# Side chains at the interface of a minibinder and a Rieske domain

The binder covers a largely acidic surface on a bacterial Rieske domain-containing protein. Most of this surface is made of loops, with a few strand residues among them, and it offers carboxylates, exposed backbone and two isoleucine side chains.

Target sequence: MADWVKVSEVGELAPGEKKQIDLDGIEVALFNVEGEYFCIEDICTHDGAPLCHGRFSGDEITCPRHGARFSVKTGAALCMPAVEPTETYPVKVEGTDIMIEIDL

Starting binder, 79 residues: GLFGALDRVMASGERTSFTPDEEREMRRLAREELDVMPFSVLYKELKRRRKAVPKSSAKSRIYRLILRLLRDVFRERMQ

This is the structural model for those sequences.
Amino acid sequence: MADWVKVSEVGELAPGEKKQIDLDGIEVALFNVEGEYFCIEDICTHDGAPLCHGRFSGDEITCPRHGARFSVKTGAALCMPAVEPTETYPVKVEGTDIMIEIDL
Amino acid sequence: GLFGALDRVMASGERTSFTPDEEREMRRLAREELDVMPFSVLYKELKRRRKAVPKSSAKSRIYRLILRLLRDVFRERMQ
């Protein structure tokens, strides 16, 4: 069964900011898009680079290696050279805790 | 190859980790596979296989380990 796991707190991540979290060997990236939180696997599906090291603008993250863009909301690959979407994780806020649902 | 070795580790359905020898062998096989198959194709196939097994199962954990191993091997090559 997948579990809800705390990855951050409200207030630690301002709009337009991102954060990488290592969950027992699975790297995920948490994004704040205008007050809403989204989480995707922190890996470019083209070349394996950590997406969180790339440029975050609006609701898109650009892979730092070859410039593939992904939607942080849906994980969708938005341009070549990436074709495959990233994995996404549901996010909820409980009190001040930002939680994701992930199968570890 | 890589997939055959994974199948052997997962044959019992109860294993959740590699031995040190198996980990070394898996790294070697991953490097060989990346010589003939793009990272994106191999990563996608391993993700597909992981999603096809029960969540939180022993097999799901083995796939998690090989996905991490493949990522690390590929990143080492790109240095």
């Amino acid at each position: 069964m997948a579990d809800w796991v705390k990855v951050s707190e409200v207030g630690e991540l301002a709009p337009g900011e991102k954060k990488q979290i290592d969950l027992d060997g699975i790297e995920v990236a948490l994004f704040n898009v205008e007050g809403e939180y989204f989480c995707i696997e922190d890996i470019c599906t083209h070349d394996g680079a950590p997406l969180c090291h790339g440029r975050f603008s609006g609701d898109e993250i650009t892979c730092p290696r070859h410039g593939a863009r992904f939607s942080v909301k849906t994980g969708a690959a938005l341009c070549m050279p990436a074709v495959e979407p990233t994995e996404t994780y549901p996010v909820k806020v409980e009190g001040t805790d930002i939680m994701i649902e992930i199968d570890l | 190859g890589l997939f055959g070795a994974l199948d052997r580790v997962m044959a019992s359905g109860e294993r959740t980790s590699f031995t040190p020898d198996e980990e070394r062998e898996m790294r070697r096989l991953a490097r060989e596979e990346l010589d003939v198959m793009p990272f994106s194709v191999l990563y996608k196939e391993l993700k597909r296989r992981r999603k096809a097994v029960p969540k939180s199962s022993a097999k799901s954990r083995i796939y998690r380990l090989i996905l991490r191993l493949l990522r690390d091997v590929f990143r080492e090559r790109m240095q």

On the target, the strands contribute Ile26, Glu27 and Glu41. The loops contribute Asp24 and Gly25, the stretch from Asp42 to Pro50, Arg65, Glu84, Glu87 and both ends of the chain. The binder meets them mainly with helices 3 and 4 and the loop between these helices.

Every structure and binding outcome here comes from computation, not experiment. Each mutant is made from and compared with the best design so far, called the template, which at first is the starting binder.

1. F39S/K51R changes two residues of helix 3. Phe39 rests against target Ile43, Asp47 and Gly48, while Lys51 only grazes target Glu87. The prediction places this mutant below the template. No reliable bound structure emerges. Serine probably cannot fill the space of the ring, though the two mutations are not separated.

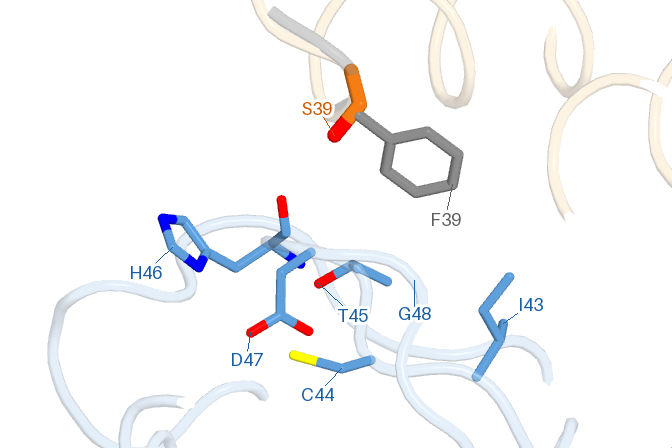
F39S overlaid on the template's pose near target Ile43, Asp47 and Gly48, with the old side chain gray, the new one orange and target residues blue. Each close-up shows one of several predicted models, with close polar atoms joined by dashes; the text follows the consensus of the predictions, so the two can differ.

2. F39H/R71H replaces the same ring along with Arg71 of helix 4, which hydrogen-bonds to the target's Gly25 backbone, forms a salt bridge with its Glu27 and lies against its Ile43. The binder's predicted grip loosens. Its placement is uncertain, but histidine is more polar than phenylalanine, shorter than arginine and mostly uncharged, so either site could suffer.

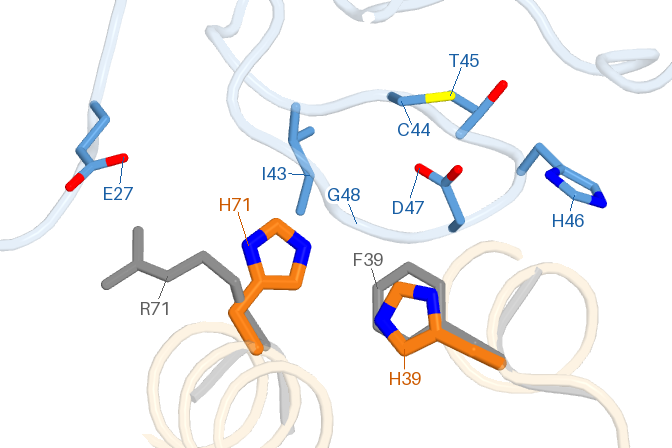
F39H/R71H overlaid on the template's pose, with target Glu27 and Ile43 through Gly48.

3. R75E/M78K alters the binder's C-terminal end. Arg75 of helix 4 pairs with target Glu27, hydrogen-bonds to the Gly48 backbone and touches Gly48 and Pro50. The backbone of Met78, in the loop beyond, bonds to target Arg65. The computed consequence for complex formation is a loss. There is no dependable model, but a glutamate at position 75 would plausibly repel the arginine's former partner.

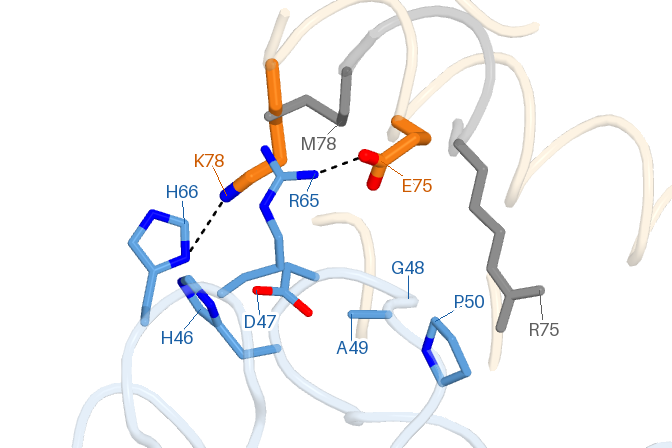
R75E/M78K beside target Gly48, Pro50 and Arg65.

4. F39I/Y43F changes two aromatic residues of helix 3 that both lean on target Ile43. Tyr43 also hydrogen-bonds to target Glu41. With these mutations, contact with the target is expected to weaken. The binding mode is unresolved. Both replacements are hydrophobic, which suggests that the flat ring at 39, the hydroxyl at 43, or both supply something more specific.

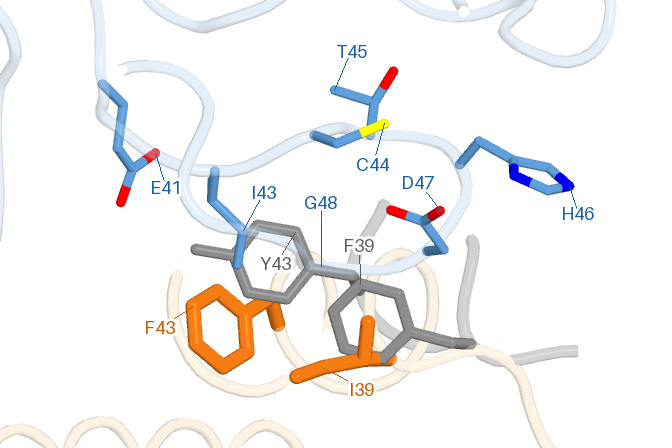
F39I/Y43F near target Glu41, Ile43 and Asp47.

5. R68H/R75V removes two arginines from helix 4: Arg68, which lies on target Gly25, and Arg75, which reaches target Glu27, Gly48 and Pro50. Predicted engagement is reduced relative to the template. The new contacts cannot be assigned. Valine's inability to form a salt bridge is one possible cause, but R68H may contribute.

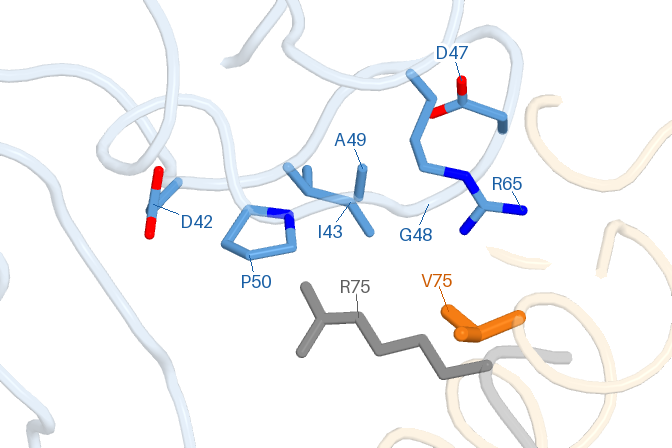
R75V with target Asp42, Gly48 and Pro50.

6. K47N/R68Y again replaces the arginine over target Gly25, this time with Lys47 of helix 3, which bridges target Glu41 and Glu87. The modelled association seems to deteriorate. The mutant finds no convincing placement, perhaps because a short, neutral asparagine cannot serve two carboxylates. The tyrosine's share is unknown.

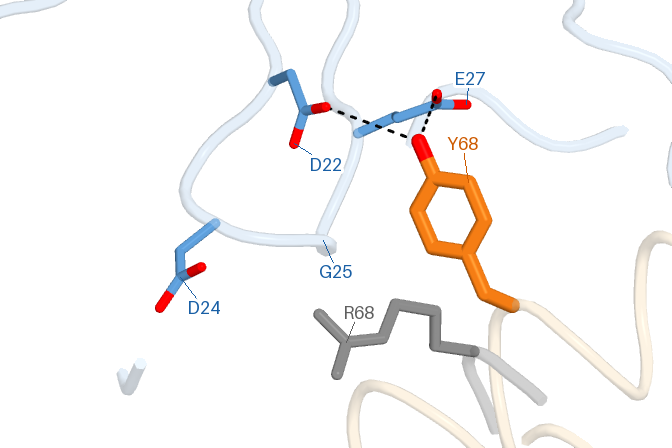
R68Y near target Asp24, Gly25 and Glu27.

7. K44A/R61K is also made on the starting binder. Lys44 of helix 3 lies against target Glu84 and forms a salt bridge with it, whereas Arg61 of helix 4 has no lasting partner. The calculation puts this mutant above the template. Ala44 still touches Glu84, and Lys61 hydrogen-bonds to the backbone of target Leu104, although binder Met78 loses its bond to target Arg65. The salt bridge at 44 thus appears dispensable, but either mutation could account for the gain. Both are carried forward in the new template.

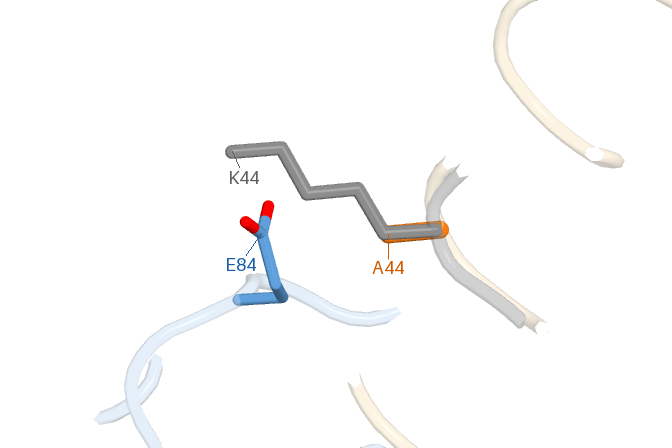
K44A beside target Glu84.

8. A44E/R71L replaces the alanine next to target Glu84 and the arginine that engages target Gly25, Glu27 and Ile43. The predicted hold on the target becomes far looser. No trustworthy complex is obtained. Glu44 would bring like charges together and leucine can make none of arginine's polar contacts, so the penalties may add up.

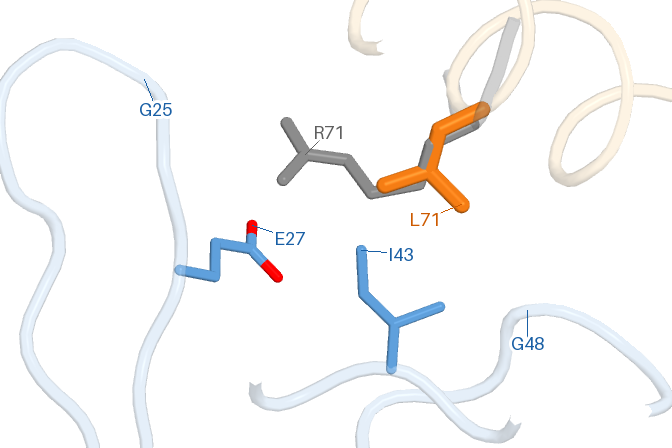
R71L with target Gly25, Glu27 and Ile43.

9. A44S/K47L changes that alanine again, together with the lysine between target Glu41 and Glu87. The expected result is a loss in complex formation. Ser44 gains a hydrogen bond to target Glu84, but Leu47 only brushes Glu84 and Pro85, and binder Tyr43 loses its bond to Glu41. The new hydrogen bond probably does not repay the missing salt bridges.

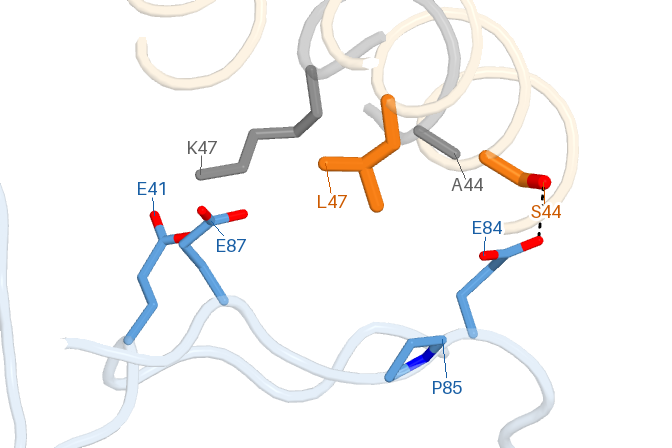
A44S/K47L among target Glu41, Glu84, Pro85 and Glu87.

10. K55R/S56L alters the binder's connecting loop. Lys55 rests on target Asp103, and Ser56 hydrogen-bonds to both Asp103 and the backbone of target Met1. Binding is predicted to weaken. Arg55 pairs with target Asp3 and touches Leu104, but Leu56 finds no stable contact. The binder shifts, and its Phe39 leaves target Asp47 and Gly48. The original loop may therefore help to position the whole interface.

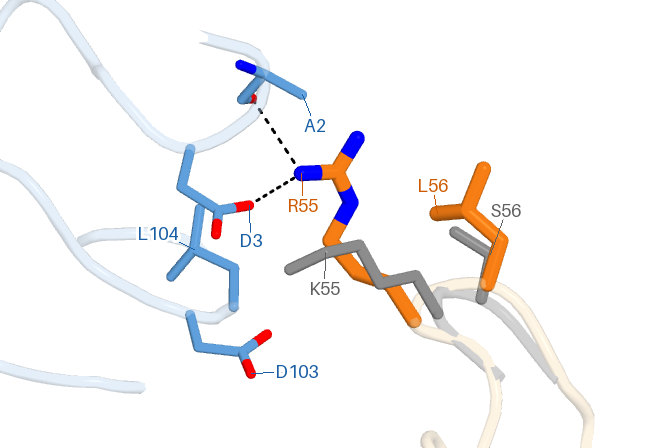
K55R/S56L near target Asp3, Asp103 and Leu104, with the template overlaid on the mutant's pose.

11. R50E reverses a charge on helix 3, where Arg50 holds target Asp103 by a salt bridge and a hydrogen bond to its backbone. Computed engagement falls relative to the template. Glu50 sits close to target Glu87, and the binder's loop loses contacts with target Met1 and Asp103. Lost attraction and new repulsion are the likely reasons.

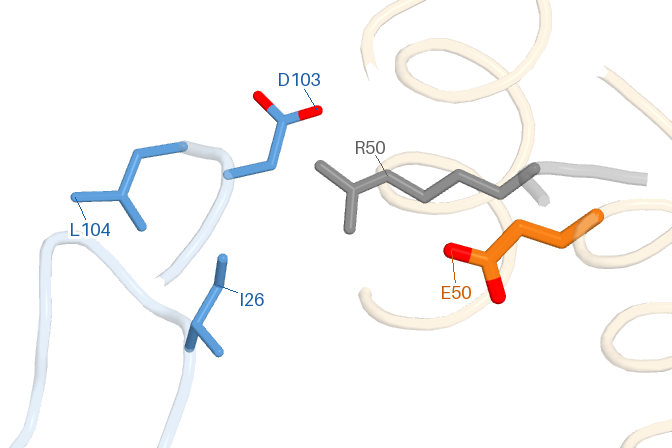
R50E with target Ile26, Asp103 and Leu104.

12. R48N/F74R replaces Arg48 of helix 3, which scarcely reaches target Glu84, and Phe74 of helix 4, which lies on target Asp47. In the model, association seems to improve. Asn48 makes no persistent contact. Arg74 stays against Asp47 and hydrogen-bonds to its backbone, despite the nearby positive charge of target Arg65. Binder Arg75 adds a bond to the target's Asp42 backbone, and binder Met78 settles onto Asp47 and Gly48. A closer fit along this target loop may explain the gain, though neither mutation is tested alone. Both enter the template.

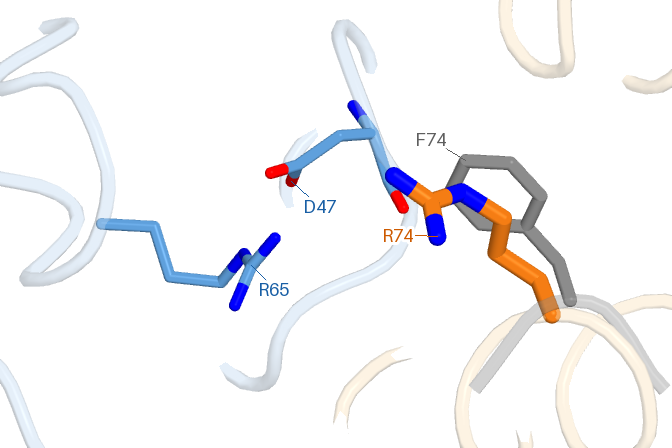
F74R near target Asp47 and Arg65.

13. R71S changes only the arginine that spans target Gly25, Glu27 and Ile43. The prediction ranks this mutant far below the template. Ser71 hardly reaches Gly25. Binder Arg68 picks up target Asp22, but binder Arg50 and Ser60 lose interactions with target Asp103. The long side chain at 71 apparently steadies the interface well beyond its own neighbours.

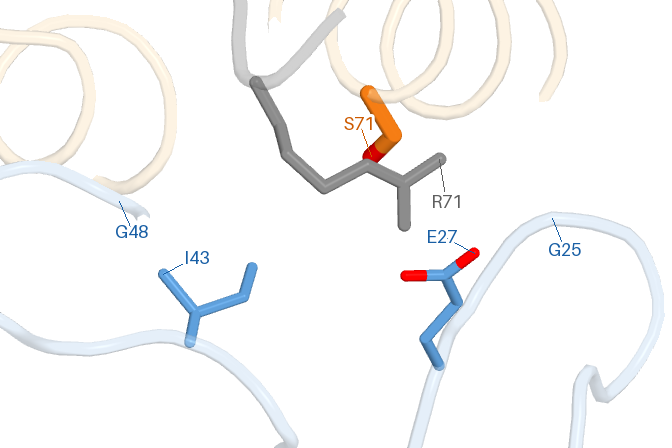
R71S facing target Gly25, Glu27 and Ile43.

14. F39L/K55T replaces the ring on target Ile43, Asp47 and Gly48 and the loop lysine on target Asp103. The modelled grip is greatly loosened. No bound arrangement can be trusted. Serine, histidine, isoleucine and leucine at 39 all occur in poorer mutants, which points to a need for phenylalanine, although each comes with a second mutation.

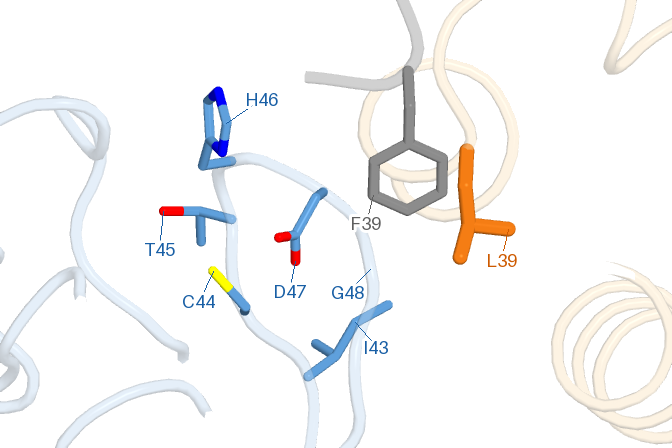
F39L against the target loop from Ile43 to Gly48.

15. R64Y acts on helix 4, where Arg64 binds both the carboxylate and the backbone of target Asp24 and lies along target Ile26 and Leu104. The predicted consequence for complex formation is a large loss. The mutant has no well-defined position on the target. Tyrosine offers nonpolar surface, but presumably cannot replace arginine's charge and flexible reach.

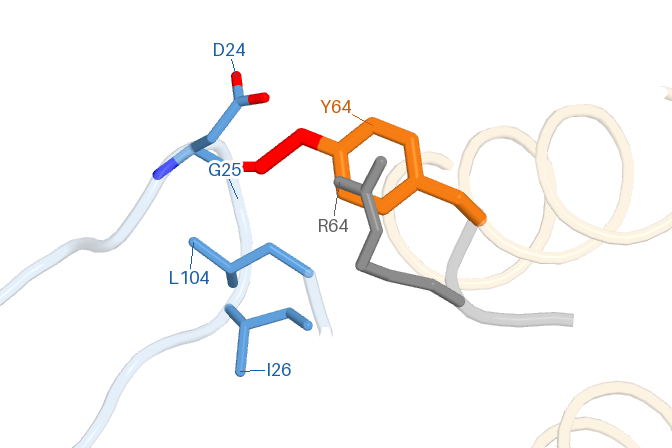
R64Y with target Asp24, Ile26 and Leu104.

16. R68I replaces an arginine whose only steady contact is with target Gly25. When it is applied, contact with the target is expected to strengthen. Ile68 covers both Gly25 and the neighbouring Ile26. The arginine forms no salt bridge in the template, so a compact hydrophobic side chain probably suits this uncharged patch better. The mutant becomes the template.

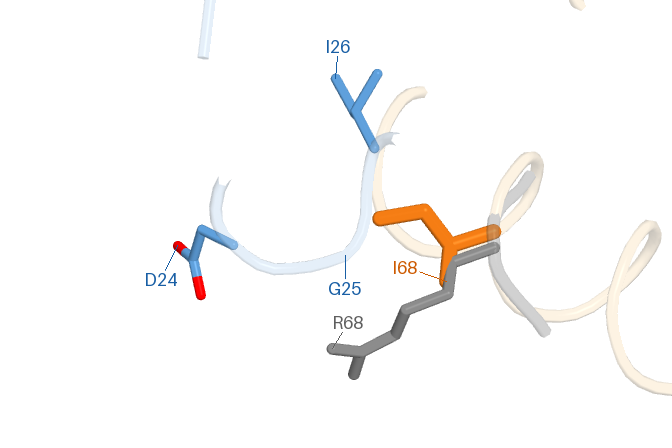
R68I beside target Asp24, Gly25 and Ile26.

17. S40G/R74A trims Ser40 of helix 3, which touches target His46, and Arg74, which lies on target Asp47 and bonds to its backbone. Predicted engagement is comparable to that of the template, which is kept. Ala74 makes only glancing contact with Asp47, while Gly40 forms a backbone-to-backbone hydrogen bond with target Thr45, and binder Phe39 gains contact with Thr45 and His46. These additions, and perhaps relief of repulsion from target Arg65, may offset what is lost.

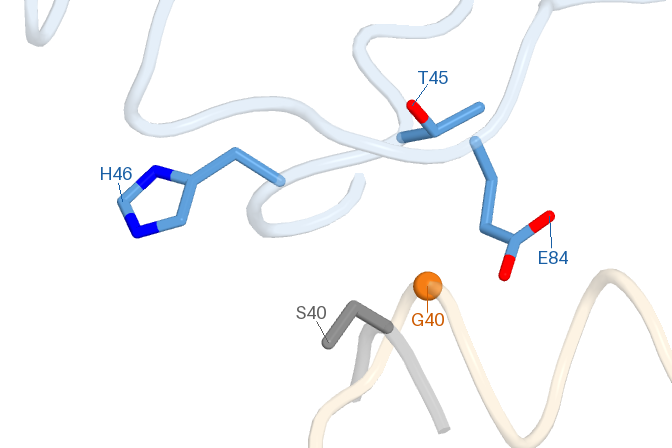
S40G near target Thr45, His46 and Glu84.

18. K47N/I68L changes the lysine paired with target Glu41 and Glu87 and the isoleucine on target Gly25 and Ile26. The computed association seems to worsen, and the template stays. Asn47 has no consistent partner, Leu68 touches only Ile26, and binder Tyr43 and Arg50 lose hydrogen bonds to target Glu41 and Asp103. The same bonds vanish in mutant 9, which suggests, without isolating it, that removing Lys47 is responsible.

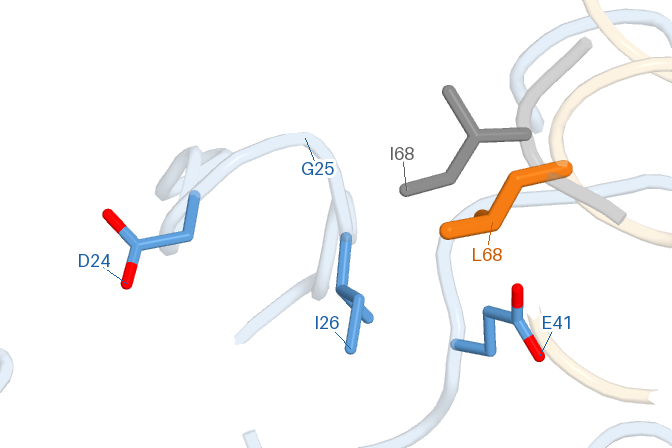
I68L with target Gly25, Ile26 and Glu41.

The best design overall is mutant 16, which carries K44A/R48N/R61K/R68I/F74R. It is predicted to bind far better than the starting binder, and its interface is modelled with confidence.

Final sequence: GLFGALDRVMASGERTSFTPDEEREMRRLAREELDVMPFSVLYAELKNRRKAVPKSSAKSKIYRLILILLRDVRRERMQ

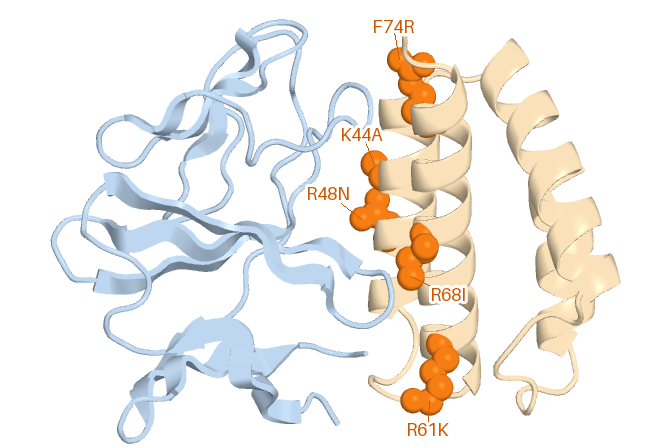
The final complex, with the target pale blue, the binder pale orange and the side chains that differ from the start as orange spheres.

The predictions favor long, positive side chains where they can reach this target's carboxylates and exposed backbone. Single mutations make the clearest case for binder Arg64 at target Asp24 and binder Arg71 at target Gly25 and Ile43, followed by binder Arg50 at target Asp103. Paired mutations suggest keeping binder Lys47 between target Glu41 and Glu87, and binder Arg75 at target Glu27. With the same caution, they support Phe39 and Tyr43 over target Ile43, and a small hydrogen-bonding residue at binder position 56.

Positive charge is not favored everywhere. Binder position 68 does better with isoleucine against target Gly25 and Ile26, and position 44 accepts alanine. Arginine fits at 74, but alanine there is tolerated alongside Gly40. The predictions argue against placing acidic residues opposite the target's carboxylates, shortening or neutralizing the anchoring arginines and Lys47, and assuming that any hydrophobic residue can stand in for Phe39.